Antibody Fv design against an Ada metal-binding domain

The target was an Ada DNA repair metal-binding domain-containing protein from Pseudomonadota, possibly one domain of a longer chain. Its site lay mostly in loops and was rich in arginine. Every structure here was computed, and each verdict on binding was a prediction from the modelled interface, not a measurement.

Target sequence: MDEDAMWSAVAHRDRDGDGRFVYAVRTTGVYCRPSCPSRRAKRENVAFHPDATAAEAAGFRPCRRCRPNAPPPALT

Starting Fv: VH: QVQLQQWGAGLLKPSETLSLTCAVYGGLLDDDIYSWIRQPPGKGLEWIGEIYRDGEANYNPSLKSRVTMSVDTSKNQFSLKVSSVTAADTAVYFCARLDYLTIDSDVWGKGTTVTVSS VL: QSVLTQPPSASGTPGQRVSISCSGSSSNIGRDDVWWYQQLPGTAPKLLIFNNNNRPSGVPDRFSGSKSGTSASLAISGLRSEDEADYYCAAYDRSLYADVFGTGTKVTVL

Modelled complex:
């Protein structure tokens, strides 16, 4: 998935991106799943990683709202 | 600078519903994590649950059947209800706003003492 | 059920180093970040350490955190009388889908 497609998934909070990549926000130091309902980061501050392990190796910590390093709970 | 003020009835009888409200001052109720934590007398902290601006909530599984949280964005408030209280629900109840993006901006209310009579 | 276990007390004299352990499991500390809270008597908790070892603005550098495996530790170096408080670790637990607090440690300055 190229970066334009990944950004589109983030911008639309697309659940189809969940489990396929994570996005890291340089200004906050956290990474999120694409569908994270939190405040939308600016694209210029975002880096994409294939998974939580890669994001954490790059120095980012998991978002406390969307918990991108844990399996999602059963769907509500 | 954001501040939290909390209120609610402090003395309840068994089986009643505990109802507490927390108001956000110095800013809007935004996309942060809005939590309730309680502390029984002489004991430790227990996370009750959290709610977000959009009304989605997550609850402590040991309390989930009795707990409801809500948010009113027009009033800058979030609330806690605990149904069917017993003496085990006697505690100081704190509301808190946790910044999930930058943790160093946590804000806590001063606490509300709730006593459930026997 | 206590998910994160701490010693009930710790003590030291001014200037000493005090360490507080927090024992968890692979469902919490083993895979998620640890937070530490300080609670002065009669007050609300205050965030002391976030993301295992980071200090919020205004927290002195004599407070430090670390994590190894399924356990975490808070260290207070250069102990001062104002450090007399209760200290709680906290973490997300993936099996409970919930935040959990440690059992708490009362620090006494002798």
């Amino acid at each position: 998935m190229d970066e334009d497609a990944m950004w589109s998934a983030v911008a639309h909070r697309d659940r189809d991106g969940d489990g396929r990549f994570v996005y890291a926000v340089r200004t906050t130091g956290v990474y999120c799943r694409p569908s994270c309902p939190s405040r939308r980061a600016k694209r210029e501050n975002v880096a994409f990683h294939p998974d939580a392990t890669a994001a954490e190796a790059a120095g980012f910590r998991p978002c406390r709202r969307c918990r991108p390093n844990a399996p999602p709970p059963a769907l509500t | 600078q954001v501040q939290l003020q909390q209120w609610g009835a402090g003395l309840l009888k068994p089986s009643e519903t505990l109802s507490l409200t927390c108001a956000v001052y110095g800013g809007l109720l935004d996309d942060d994590i809005y939590s309730w934590i309680r502390q029984p007398p002489g004991k430790g902290l227990e996370w009750i649950g959290e709610i977000y601006r959009d009304g989605e909530a997550n609850y402590n599984p040991s309390l989930k059947s009795r707990v409801t949280m809500s948010v009113d964005t027009s009033k800058n408030q979030f609330s806690l209800k605990v149904s069917s209280v017993t003496a085990a629900d006697t505690a100081v109840y704190f509301c808190a706003r946790l910044d999930y993006l930058t943790i160093d901006s946590d804000v806590w209310g001063k606490g509300t003492t709730v006593t459930v009579s026997s | 059920q206590s998910v994160l276990t701490q010693p009930p007390s710790a003590s030291g004299t001014p200037g000493q180093r005090v360490s507080i352990s927090c024992s968890g499991s692979s469902s919490n500390i083993g895979r998620d970040d640890v937070w530490w809270y300080q609670q002065l008597p009669g007050t609300a908790p205050k965030l002391l350490i976030f993301n295992n070892n980071n200090r919020p603005s205004g927290v002195p550098d004599r407070f430090s955190g670390s994590k190894s495996g399924t356990s975490a530790s808070l260290a207070i170096s250069g102990l001062r009388s104002e450090d007399e408080a209760d200290y709680y670790c906290a973490a997300y637990d993936r099996s409970l889908y919930a935040d959990v607090f440690g059992t708490g440690t009362k620090v006494t300055v002798l």

Numbering ran sequentially along each chain, not by an antibody scheme. Binder residues are marked VH or VL, and the others belong to the target. Each mutant was built from and compared with the template, the best design so far, which at first was the starting Fv.

The first mutant combined VH D32K with VL D32E, N51H and Y92H. VH Asp32 had no stable partner, VL Asp32 hydrogen-bonded to Asn69, VL Asn51 lay against Arg61, and VL Tyr92 against Arg67. Predicted binding was essentially unchanged, and the template was kept. VL His51 and His92 preserved the packing, the latter adding a hydrogen bond to Arg67, but VL Glu32 only grazed Asn69 and Ala70. VH Tyr100 also lost its packing with Cys63, and VL Arg94 with Asn69. Gains and losses may have cancelled.

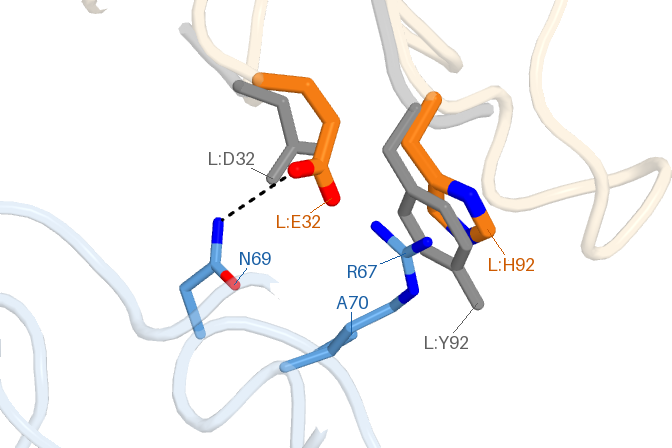
VL Y92H and D32E near Arg67, Asn69 and Ala70, with old side chains gray, new ones orange and target residues blue. Only one of the repeated predictions is pictured each time, with dashes for its possible hydrogen bonds; the text follows the consensus of the predictions, so the two can differ.

VH D32W and Y100F changed the idle aspartate and a tyrosine that touched Ser38 and Cys63 while hydrogen-bonding to Ser38 and the Arg39 backbone. The modelled interface deteriorated sharply, and the Fv could not be placed reliably. Losing the tyrosine hydroxyl or crowding VH CDR1 with tryptophan could each have been responsible.

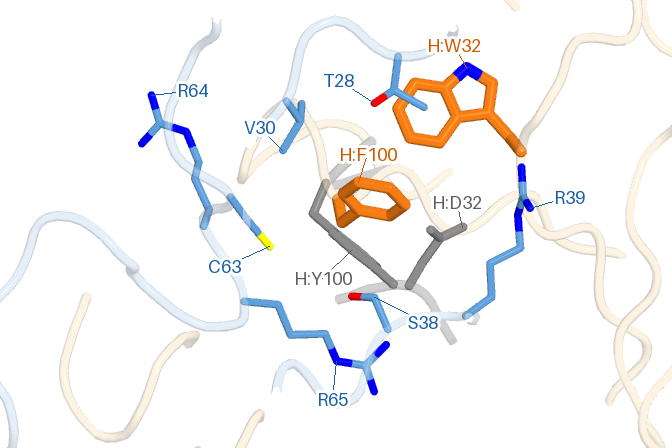
VH Y100F and D32W with Ser38, Arg39, Cys63 and nearby target residues.

Next came VH Y52Q and Y100Q with VL Y92W and Y97I. In that order, the tyrosines had rested against Arg65, the Ser38 region, Arg67 and Pro73. These swaps were predicted to diminish binding greatly. No dependable pose emerged, but removing so much aromatic surface was a plausible cause.

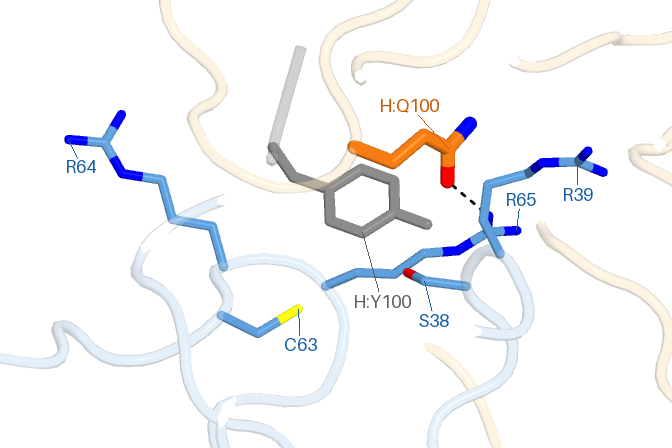
VH Y100Q among Ser38, Arg39, Cys63, Arg64 and Arg65.

VH I33L was paired with VL Y92W, at positions that touched Arg64 and Arg67 respectively. Predicted binding diminished. With the pose uncertain, the effect of altered branching beside Arg64 could not be separated from that of a larger ring beside Arg67.

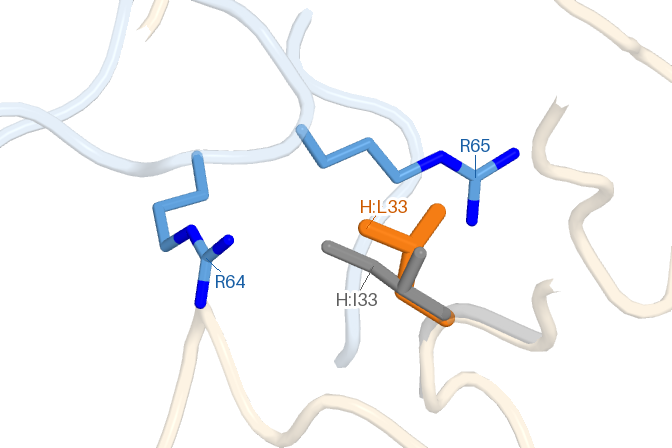
VH I33L near Arg64 and Arg65, overlaid on the template's pose.

Another mutant carried VH L28F, A57P and S105G with VL Y92G. Only VL Tyr92 had a steady partner, Arg67. A large deterioration of the modelled interface followed, leaving no trustworthy contacts. Glycine offered Arg67 no side chain to lean on, although the VH swaps might also have distorted their loops.

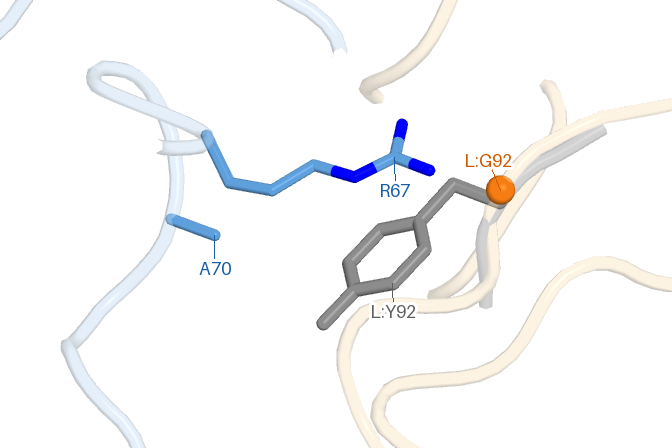
VL Y92G near Arg67 and Ala70, overlaid on the template's pose.

VL Y97I and D99Q replaced the ring against Pro73 and an aspartate salt-bridged to Arg67. The pair was predicted to diminish binding, and the docking became doubtful. Glutamine could not supply the lost charge, and isoleucine may have matched proline less well than a flat ring.

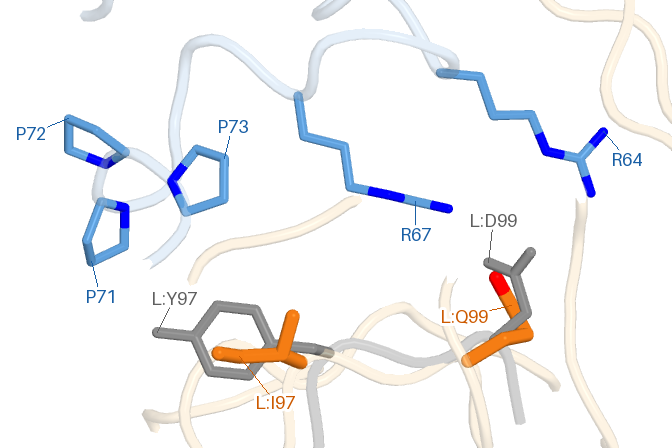
VL Y97I and D99Q with Arg64, Arg67 and Pro71 to Pro73.

In the same loop, VL Y92F and R94Y altered the tyrosine on Arg67 and an arginine that touched Asn69 and Ala70 and hydrogen-bonded to the Asn69 backbone. The modelled interface held about level, so neither swap was adopted. VL Phe92 still met Arg67, suggesting that the hydroxyl was dispensable. VL Tyr94 kept the arginine's contacts, added a hydrogen bond to Asn69 and reached Pro71, though this brought no clear net gain.

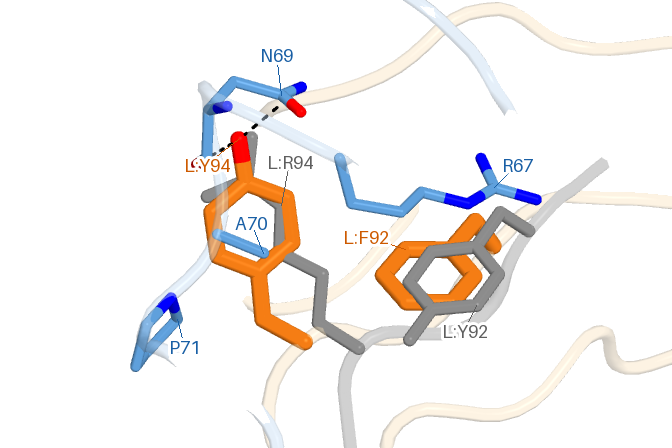
VL R94Y and Y92F beside Arg67, Asn69, Ala70 and Pro71.

VH L101I and VL Y92D changed the residues lying against Thr28 and Arg67. Binding was predicted to diminish steeply, and no credible pose was found. An acid near arginine might seem attractive, but short aspartate probably could not replace the ring's packing. The branched isoleucine may have contributed too.

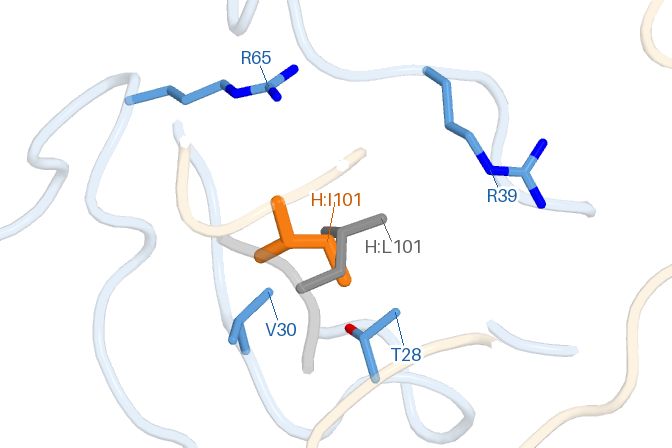
VH L101I with Thr28, Val30, Arg39 and Arg65.

VL Y92D was then combined with VH L98V, again replacing the ring on Arg67 and shortening a leucine that just brushed Arg64. The modelled interface deteriorated severely, with no settled placement. The recurrence cast suspicion on VL Asp92, though it was never tested alone.

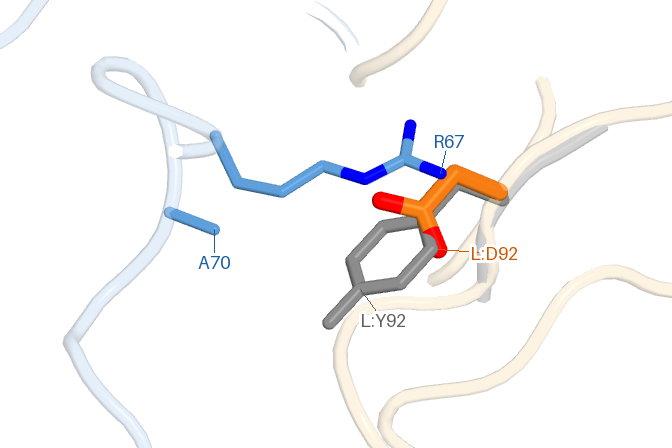
VL Y92D near Arg67 and Ala70, superposed on the template's pose.

VH A57P and VL Y97L involved an alanine with no lasting contact and the tyrosine on Pro73. Expected binding diminished, and the pose was unreliable. Proline may have strained VH CDR2, or leucine may have been a poor substitute for the ring.

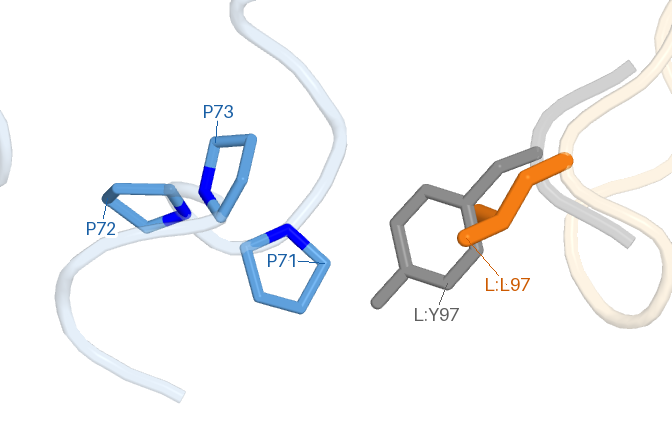
VL Y97L beside Pro71, Pro72 and Pro73.

VH D54Y and VL N51Y put tyrosines in place of an aspartate salt-bridged to Arg65 and an asparagine against Arg61. Here the modelled interface deteriorated, and its contacts could not be trusted. Lost charge pairing and crowding near Arg61 were both possible reasons.

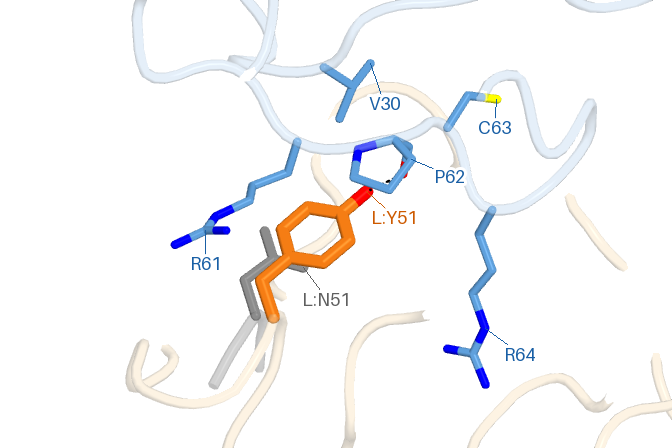
VL N51Y with Val30 and Arg61 to Arg64.

VH D31F, D32E and D54N accompanied VL Y97W. VH Asp31 had touched Arg39, VH Asp32 was unengaged, VH Asp54 paired with Arg65, and VL Tyr97 met Pro73. The set was predicted to diminish binding heavily. Although the complex was too uncertain to inspect, removing acids that faced an arginine-rich surface probably played a part.

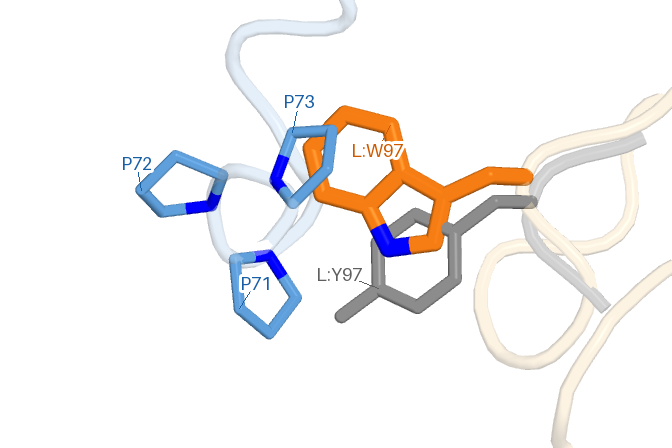
VL Y97W near Pro71 to Pro73, superposed on the template's pose.

VH L98W was tried with VL D33W, N51D and Y97V. The leucine had skimmed Arg64, VL Asp33 formed a salt bridge to Arg61, VL Asn51 touched that same arginine, and VL Tyr97 lay on Pro73. The result was a poorer modelled interface with no well-defined pose. Added bulk, relocated charge and the missing tyrosine could not be disentangled.

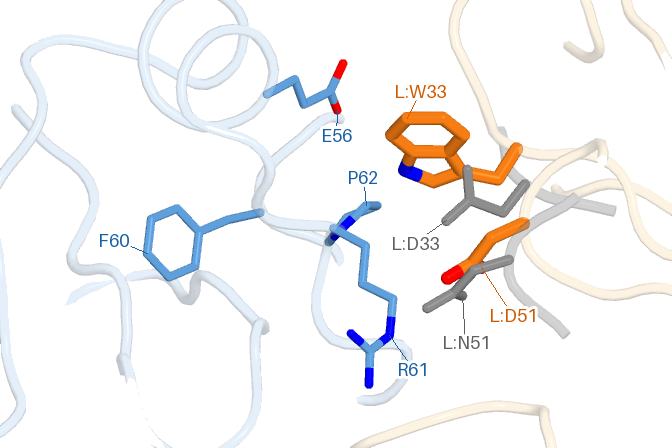
VL D33W and N51D with the target's Glu56, Phe60, Arg61 and Pro62.

VH E56P and VL Y97L replaced a glutamate at the fringe of Arg65 and the ring on Pro73. Predicted binding diminished, and the placement was unclear. As in the earlier VL Y97L mutant, a proline had also entered VH CDR2, so either swap could have been at fault.

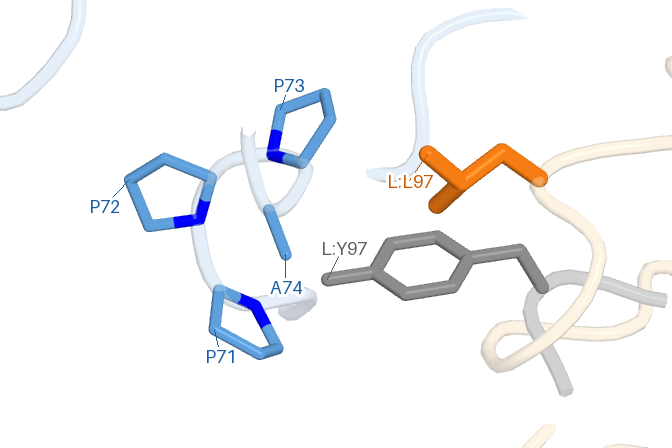
VL Y97L alongside Pro71 to Ala74.

VL Y92W and R94F changed the tyrosine on Arg67 and the arginine that engaged Asn69 and Ala70. The modelled interface improved, and this mutant became the template. VL Trp92 stayed against Arg67, while VL Phe94 gave up the backbone hydrogen bond but spread across Arg67, Asn69, Ala70 and Pro71. VL Arg31 now hydrogen-bonded to the Asn69 backbone and touched Pro71. Arg67 switched its salt bridge from VL Asp99 to VH Glu50, and VL Tyr97 left Pro73. Broader rings probably covered this loop better, though neither swap could be credited alone. The earlier setbacks involving VL Y92W therefore seemed to depend on its companion swaps.

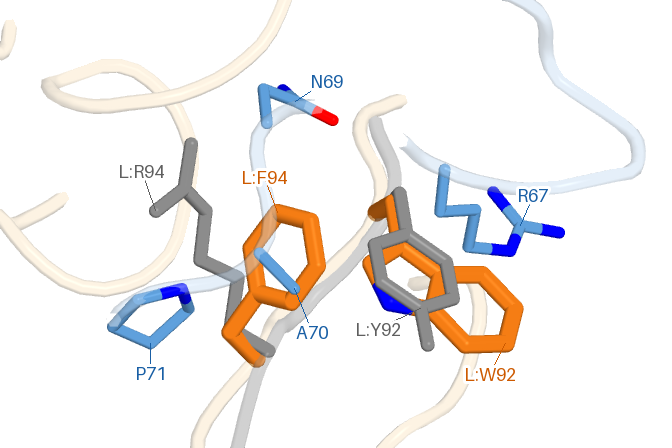
VL R94F and Y92W with Arg67, Asn69, Ala70 and Pro71.

On that template, VH Y52H, D99W and T102N were joined by VL W92N. VH Tyr52 had lain against Arg65 and VL Trp92 against Arg67, while the other two lacked steady partners. Binding was predicted to diminish drastically, and no reliable pose remained. This fitted a need for a ring at VL 92, though the VH swaps might have mattered as much.

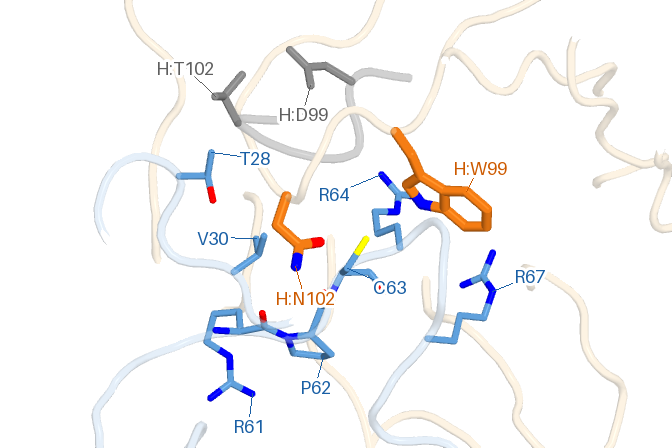
VH T102N and D99W near Thr28, Val30 and Arg61 to Arg64, overlaid on the template's pose.

VL D33G and N54Q replaced the aspartate salt-bridged to Arg61 and an asparagine with no regular contact. The swaps were predicted to boost binding, and both entered the template. VL Gly33 made no stable contact and VL Gln54 only brushed Arg61, but framework residue VL Phe50 now lay against that arginine. VH Tyr100 lost its packing with Ser38. Removing the aspartate may have let Arg61 settle against the ring, although the contacts did not fully explain the gain.

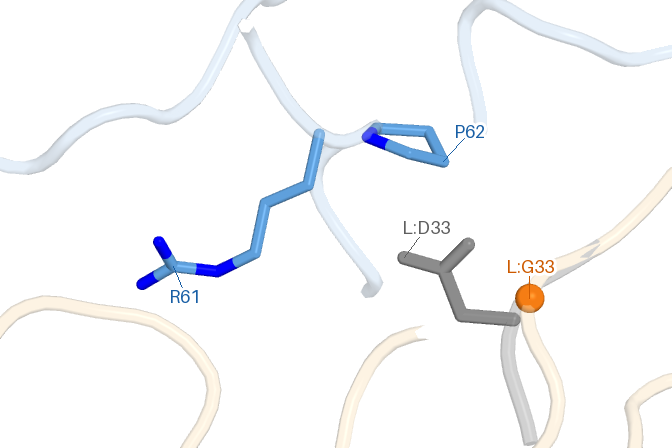
VL D33G beside Arg61 and Pro62.

VH D32Y, Y52F, E56T and D104G were made together. Neither aspartate had a steady partner, VH Tyr52 rested on Arg65, and VH Glu56 formed a salt bridge with Arg65 in this template. The modelled interface improved greatly, and all four swaps were carried forward. VH Phe52 kept the Arg65 packing, VH Tyr32 lightly touched Arg39, and VH Thr56 and Gly104 had no lasting contacts. Elsewhere, VH Asp31 gained a salt bridge to Arg65, VH Leu101 reached Val30, and VH Tyr100 regained Ser38 while leaving Arg64. The benefit may have been indirect, through resettling of the VH loops, and no single swap was isolated.

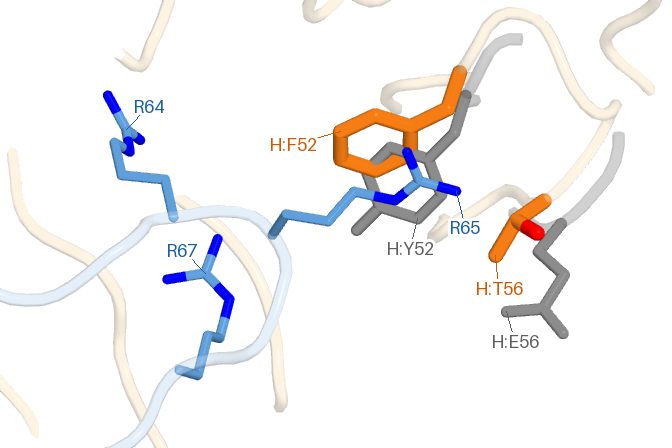
VH Y52F and E56T with Arg64, Arg65 and Arg67.

That mutant was the best design overall, with a confidently modelled interface and far better predicted binding than the starting Fv. It carried VH D32Y, Y52F, E56T and D104G, and VL D33G, N54Q, Y92W and R94F.

Final Fv: VH: QVQLQQWGAGLLKPSETLSLTCAVYGGLLDDYIYSWIRQPPGKGLEWIGEIFRDGTANYNPSLKSRVTMSVDTSKNQFSLKVSSVTAADTAVYFCARLDYLTIGSDVWGKGTTVTVSS VL: QSVLTQPPSASGTPGQRVSISCSGSSSNIGRDGVWWYQQLPGTAPKLLIFNNNQRPSGVPDRFSGSKSGTSASLAISGLRSEDEADYYCAAWDFSLYADVFGTGTKVTVL

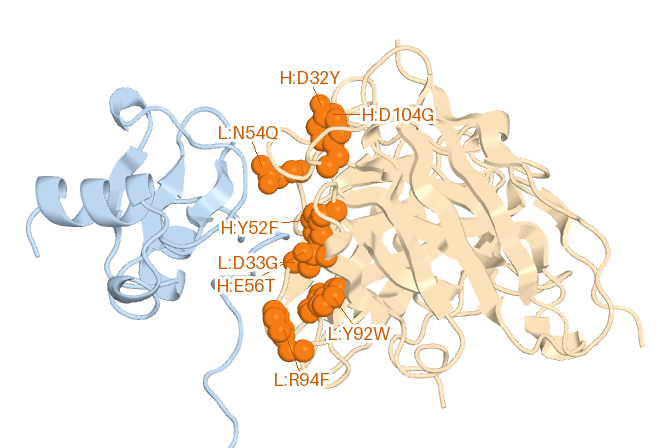
The whole final complex, with the target pale blue, the binder pale orange and side chains that differ from the start as orange spheres.

Overall, the predictions favored covering the target's arginines with aromatic or aliphatic side chains, which suit their flat charged ends and long stems. In the final model VL Trp92 lay on Arg67, VH Phe52 and Tyr100 on Arg65, VH Ile33 and VL Trp35 on Arg64, and VH Ile103 and VL Phe50, along with VL Asn51, on Arg61. VL Phe94 covered the loop from Arg67 to Pro71, where VL Arg31 and Asp32 hydrogen-bonded to Asn69. VH Tyr100 and Leu101 filled the patch around Ser38 and offered backbone hydrogen bonds to Arg61.

The predictions also favored well-placed acids over sheer negative charge. VH Asp31 and Asp54 paired with Arg65, VH Glu50 with Arg67, VH Asp99 with Arg39, and VL Asp99 with Arg64, whereas the acids at VL 33 and VH 32, 56 and 104 were expendable. The changes to avoid were a side chain without a ring at VL 92, replacement of VH Tyr100 or Asp54, and proline at VH 56 or 57. Replacing VL Tyr97 also always accompanied weaker predicted binding, even though its Pro73 contact later disappeared. Because every mutant held several swaps, these preferences remained inferences from combinations.